User: How does a binder hold on to a surface where greasy helix side chains sit beside a strand offering polar backbone and acidic groups? That is the problem at this site on a bacterial acylphosphatase, and the binder is a nanobody.

Target sequence: MSEIRKRIVFYGRVQGVGFRYTAKYLAQSLQLTGWVKNEWDGTVTMEIQGREPMINKLLVGLNQGHFITIEGMDTEEIPLEKESSFTVR

Starting nanobody: QVQLQESGGGLVQAGGSLRLSCAASGRTRDIVKFGWYRQAPGKEREFVATIFLEGIINYADSVKGRFTISRDNAKNTVYLQMNSLKPEDTAVYYCAAKGRRGNRMSLSESEMDYWGQGTQVTVSS

This is the structural model for those sequences.
Amino acid sequence: MSEIRKRIVFYGRVQGVGFRYTAKYLAQSLQLTGWVKNEWDGTVTMEIQGREPMINKLLVGLNQGHFITIEGMDTEEIPLEKESSFTVR
Amino acid sequence: QVQLQESGGGLVQAGGSLRLSCAASGRTRDIVKFGWYRQAPGKEREFVATIFLEGIINYADSVKGRFTISRDNAKNTVYLQMNSLKPEDTAVYYCAAKGRRGNRMSLSESEMDYWGQGTQVTVSS
């Protein structure tokens, strides 16, 4: 299966709840690369790259956090990038 | 471009169970989220449950542990299993769906693109 890259804007209870660090942990365990960033408007933006089933596992795992609730996502497929890690911005 | 048809409503005694179904037809490949909403007499329509294409599931606090949303991708059908029903669950239940266009998501009815006609659920004491 080929890799894809997505840019996702998350809406809901997603800031101040350990979202970015949970995303980093999940991405490392699922061999996904990219980055995650809090936005000034209370949303979270993530770029995530890897096999689509693993991306979906990360998304489900994020929402299983005790304090995290993903109420919405704006998702766009974007070109692949050369990356070796997942970082918090 | 998407039609939603609910079924499975009816009259049930408190403590009982019902399973609602929502069959989607039309341009179903664009759907990114399904949801169930309900409207009791004299009240505003309220969120019950959502399921995203990616598998994310959310529930209203009032139904957590009693209701289960699920999806059969092969049949383009979404279900709501309702257990331990209470008279307070009496409402018209609506299936809703959100299309791909990617908007800031909300649980209000104005944020869903497509709505079914509704199915009545009545829970007697």

Expert: It has to cover the nonpolar atoms while finding partners for any polar groups it buries. Every structure and outcome here is a computer prediction, not a measurement. Numbering runs sequentially along each chain, without an antibody scheme.

In the starting nanobody's CDR2 loop, F52 lies against target strand residues G72 and M73, and E54 against target helix residues N56 and L59. Binder I56 nestles among target L59, N63, I70 and M73. The binder's I57 backbone and N58 both hydrogen-bond to target N63, and N58 also bonds to the backbone of target I70. Each mutant is compared with the parent sequence, meaning the best design so far.

User: What does G to M at position 55 do?

Expert: The mutant ranks far lower than the parent sequence. G55, in CDR2, only grazes target V60, and with methionine no reliable binding pose is predicted. The loop may need glycine's small size or backbone freedom.

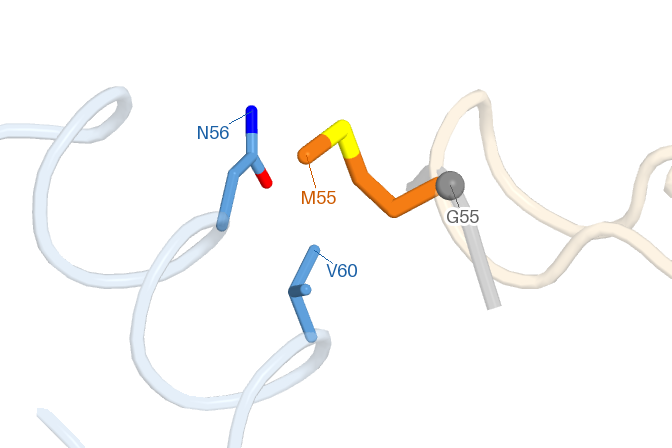
G to M at position 55, with the old residue gray, the new side chain orange, and target N56 and V60 blue. In every panel, a dashed line is a polar contact in that particular model; the discussion ignores those that don't recur across predictions.

User: And E to D at position 54?

Expert: It comes out far behind in the prediction. E54 rests against target N56 and L59, whereas the mutant cannot be placed with confidence. Aspartate keeps the charge but is one carbon shorter, so reach may matter.

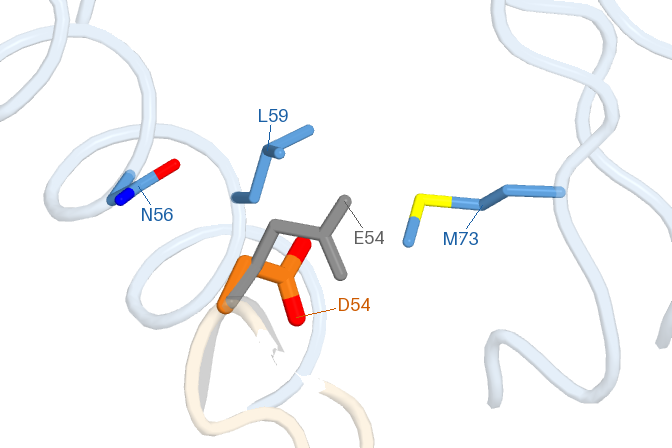
E to D at position 54, overlaid on the parent pose near target N56, L59 and M73.

User: How about F to R at position 52?

Expert: That scores far below the parent sequence. The ring covering target G72 and M73 gives way to a flexible, charged chain, and the pose becomes uncertain. This stretch of strand probably prefers a nonpolar partner.

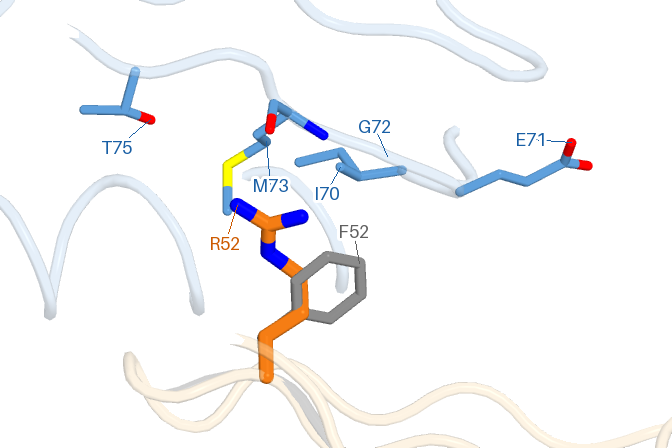
F to R at position 52, overlaid on the parent pose near target I70 through M73.

User: Suppose E to D at position 54 comes with N to S at position 103.

Expert: The pair ranks far lower, with no dependable pose. N103, in CDR3, only brushes target D74. Shortening binder E54 already causes a large drop alone, so this says little about serine.

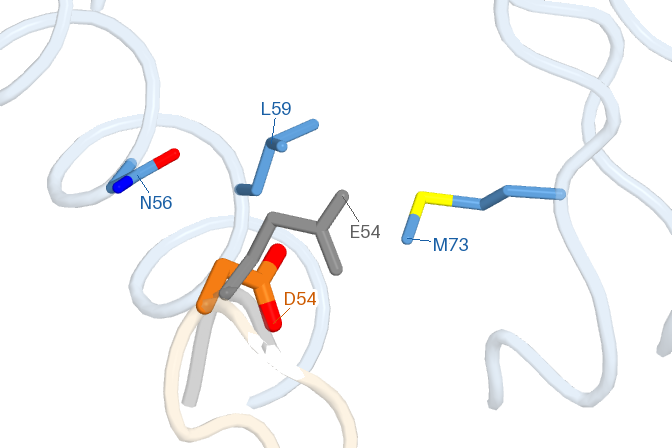
E to D at position 54, laid onto the parent pose beside target N56, L59 and M73.

User: What about I to F at position 56?

Expert: This mutant falls far behind. I56 fits between the target's helix and its I70 and M73, and with phenylalanine no convincing complex emerges. Both side chains are hydrophobic, which suggests that the ring's size or shape is the trouble.

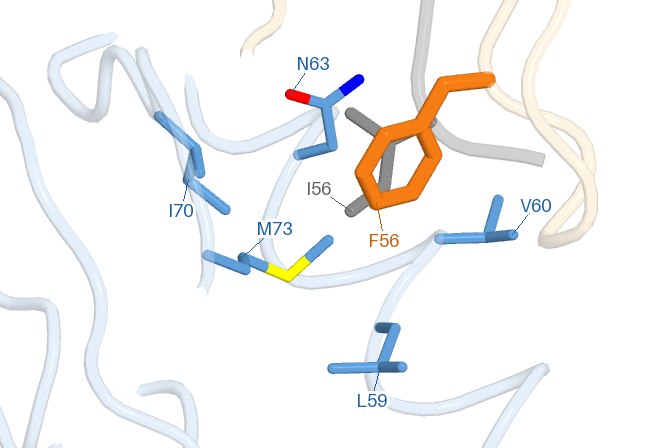
I to F at position 56, among target L59, V60, N63, I70 and M73.

User: And F to L at position 52 with N to L at position 103?

Expert: Together they score far below the parent sequence. One substitution removes the ring over target G72 and M73, and the other puts a nonpolar group near target D74. The pose is unresolved, and this mutant alone cannot divide the blame.

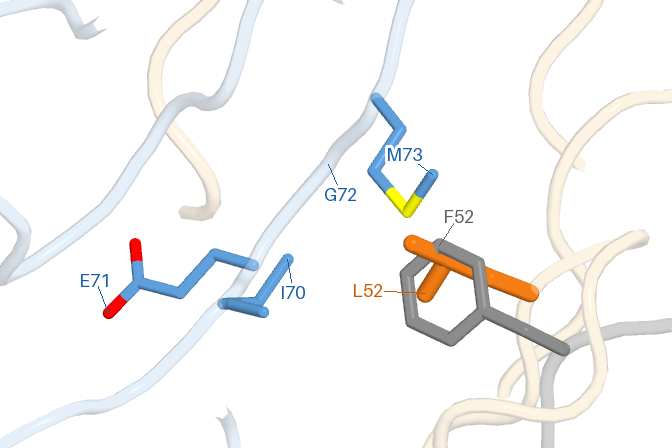
F to L at position 52, beside target I70 through M73.

User: What happens with F to Y at position 52?

Expert: It ranks far lower. Tyrosine still covers target G72 and M73 and even adds a hydrogen bond to the backbone of target E71, so the contacts do not explain the drop. Perhaps stripping water from the hydroxyl costs more than the bond returns.

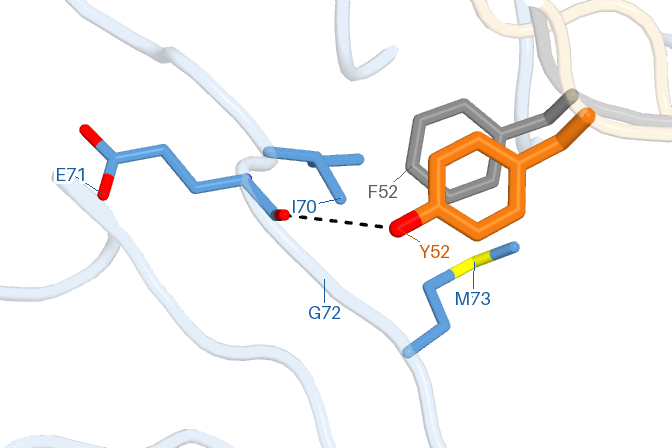
F to Y at position 52, beside target I70 through M73.

User: And F to W at position 52?

Expert: Tryptophan comes out far behind too. It spreads across target I70, E71, G72 and M73, but binder I56 loses its contact with target I70. The larger ring may disturb its neighbor's fit.

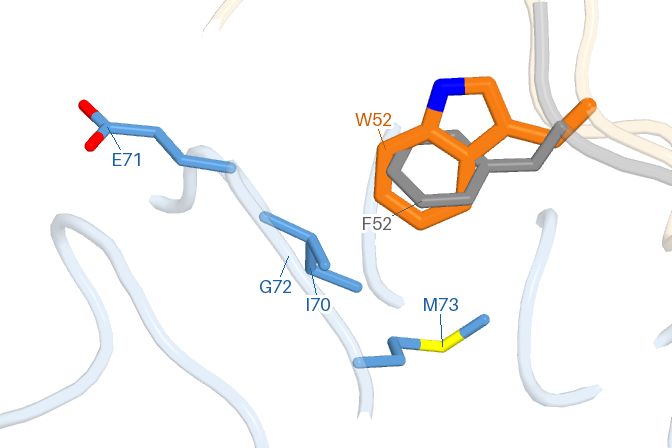
F to W at position 52, beside target I70 through M73.

User: What does R to L at position 104 do?

Expert: The mutant scores far below the parent sequence and has no trustworthy pose. R104, in CDR3, makes only glancing contact with target D74, too little to explain this. Its charge or hydrogen bonding may help settle the loop beside that acidic residue.

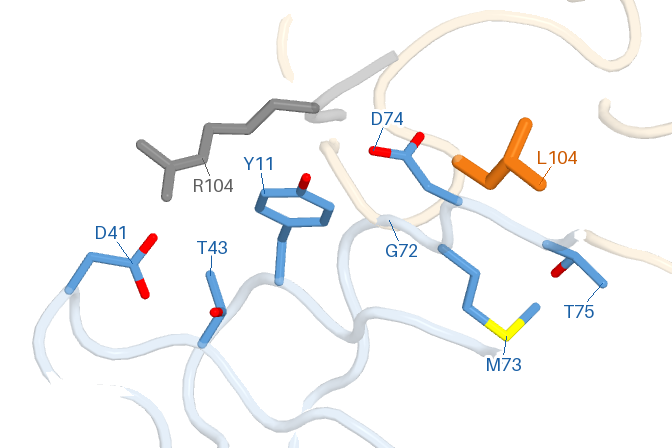
R to L at position 104, overlaid on the parent pose near target Y11, M73 and D74.

User: How about F to Y at position 52 plus I to Y at position 56?

Expert: That ranks far lower. Two central nonpolar residues, both touching target M73, become larger and more polar, and the predicted complex loses definition. Tyrosine at 52 is costly by itself, so the effect at 56 cannot be separated.

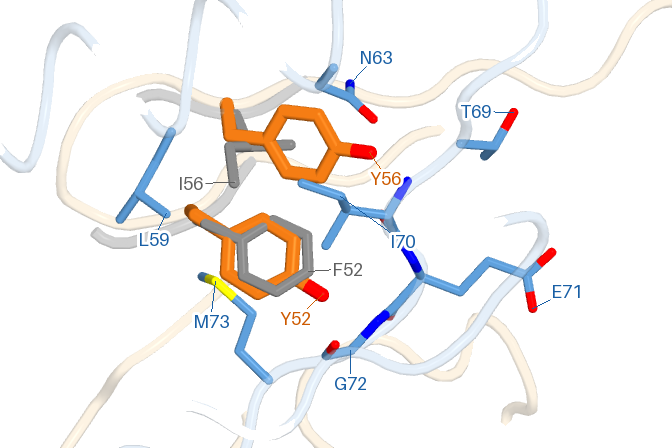
F to Y at position 52 and I to Y at position 56, overlaid on the parent pose near target L59, N63, I70 and M73.

User: And E to Y at position 54 with R to M at position 104?

Expert: The prediction puts this mutant far behind, without a settled pose. A bulky ring replaces the glutamate against target N56 and L59, and a positive charge near target D74 disappears. Either change could be responsible.

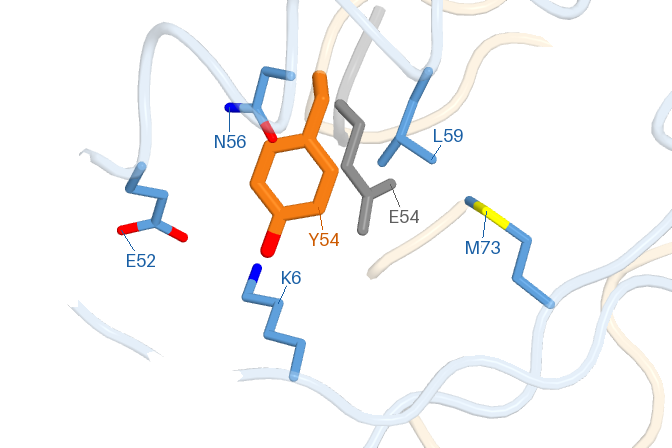
E to Y at position 54, overlaid on the parent pose near target N56, L59 and M73.

User: What about R to F at position 104?

Expert: It scores far below the parent sequence. Arginine's light touch on target D74 is replaced by no clear binding arrangement at all. As with leucine, hydrophobic bulk seems unable to stand in for a long, positive side chain.

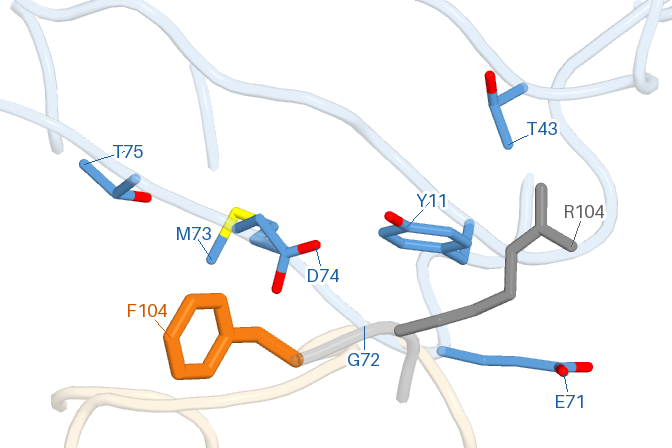
R to F at position 104, overlaid on the parent pose near target Y11, M73 and D74.

User: And F to L at position 52 on its own?

Expert: It ranks lower, though less severely than the other substitutions there. Leucine touches target E71, G72 and M73, but binder E54 loses target N56 and binder I56 loses target M73. A branched hydrocarbon apparently replaces the flat ring only in part. The milder drop also suggests that leucine at 103 added to the earlier pair's loss.

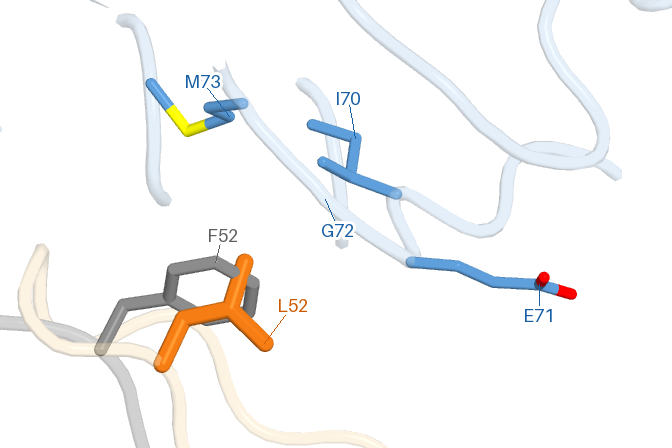
F to L at position 52, with target I70, E71, G72 and M73.

User: What does N to R at position 103 do?

Expert: This mutant comes out ahead and replaces the start as the parent sequence. Asparagine skims target D74, while arginine has no lasting target contact, so no direct interaction explains the gain. Longer-range attraction to the acidic strand is one possibility.

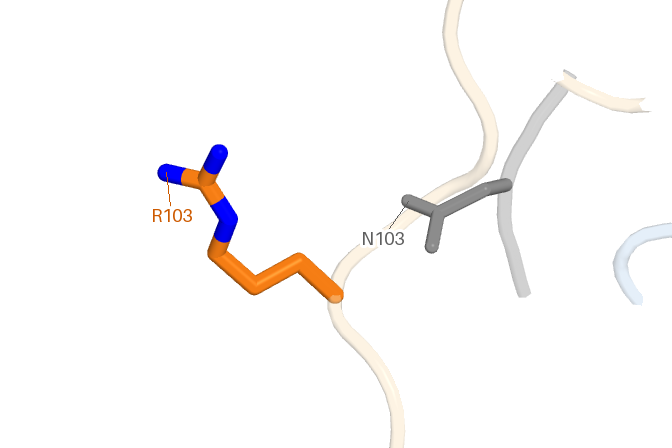
N to R at position 103, with the old binder laid onto the new pose and no target residue close enough to draw.

User: How about E to P at position 109?

Expert: It scores above the parent sequence and is carried forward with R103. E109, in CDR3, leans on target Y11, whereas proline makes no steady contact. Elsewhere, binder R103 now hydrogen-bonds to target Y11 and lies against target D74, forming a salt bridge. Target E71 loses both a backbone hydrogen bond from binder K33 and a contact with binder F52. Stiffening the loop or removing a negative charge may help R103 reach its partners.

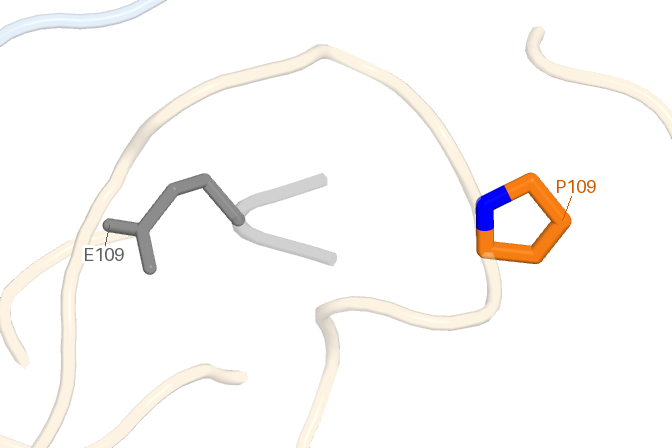
E to P at position 109, with the old binder laid onto the new pose and no target residue near enough to show.

User: And N to I at position 58?

Expert: That ranks far lower, and the parent sequence stays. N58 bonds to target N63 and the backbone of target I70. Isoleucine's side chain can make neither bond, which probably explains why no credible pose is found.

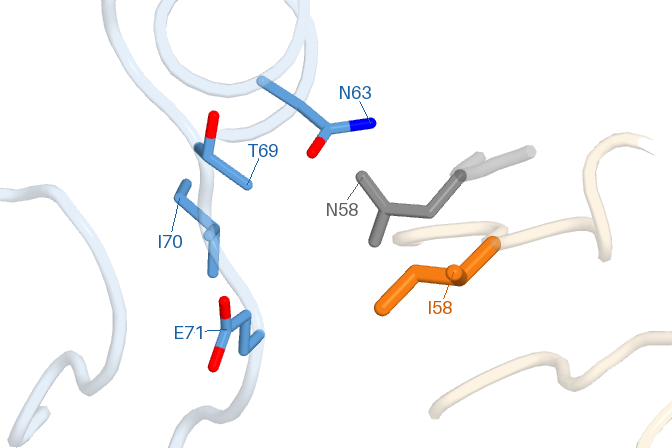
N to I at position 58, near target N63, T69, I70 and E71.

User: What about L to E at position 53 with R to K at position 103?

Expert: The pair comes out ahead in the prediction, and both substitutions are kept. Position 53, in CDR2, has no persistent target contact before or after. K103 retains the packing and salt bridge with target D74 but lacks the hydrogen bond to target Y11, and binder R104 loses a backbone hydrogen bond to target D74. These contacts do not account for the gain, and neither substitution can be credited alone.

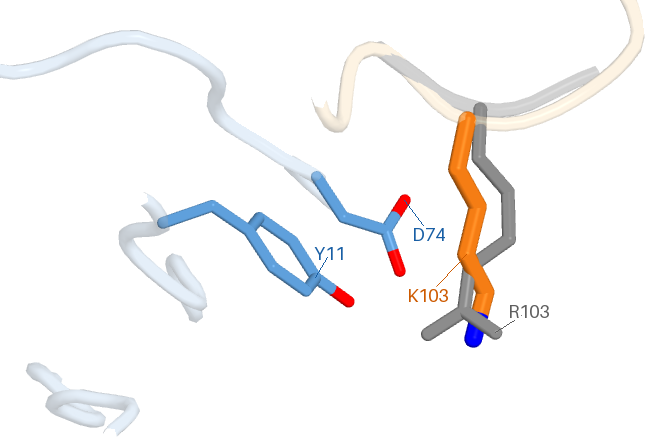
R to K at position 103, with target Y11 and D74.

User: Which design ranks highest overall?

Expert: That mutant does, scoring far above the start with a confidently predicted interface. It carries L to E at position 53, N to K at position 103 and E to P at position 109.

Its sequence: QVQLQESGGGLVQAGGSLRLSCAASGRTRDIVKFGWYRQAPGKEREFVATIFEEGIINYADSVKGRFTISRDNAKNTVYLQMNSLKPEDTAVYYCAAKGRRGKRMSLSPSEMDYWGQGTQVTVSS

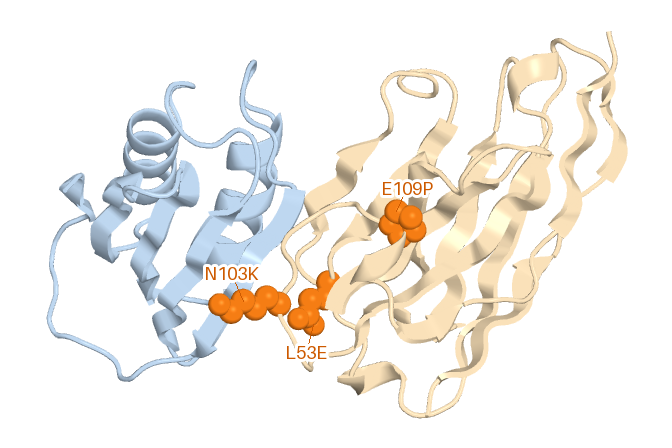
The whole final complex, with the target pale blue, the binder pale orange and side chains that differ from the start as orange spheres.

User: So what does this target want from a binder?

Expert: The predictions favor a closely fitted CDR2. That means a plain aromatic ring at 52 over target G72 and M73, glutamate's reach at 54 against target N56, L59 and M73, glycine at 55, and isoleucine at 56 between helix and strand. The binder's I57 backbone and N58 supply hydrogen bonds to target N63, with N58 also reaching the backbone of target I70.

In CDR3, they favor a long positive side chain at 103 for target D74, proline at 109, and arginine at 104, which in the final model lies along target M73 and hydrogen-bonds to its backbone. Binder M105 and L107 rest on target Y11 and E71 respectively, though neither is varied here.

They disfavor added bulk at 52, 55 or 56, polar groups at 52, a shorter acid at 54, and hydrophobic replacements at 58 or 104. An extra contact does not by itself earn a higher rank.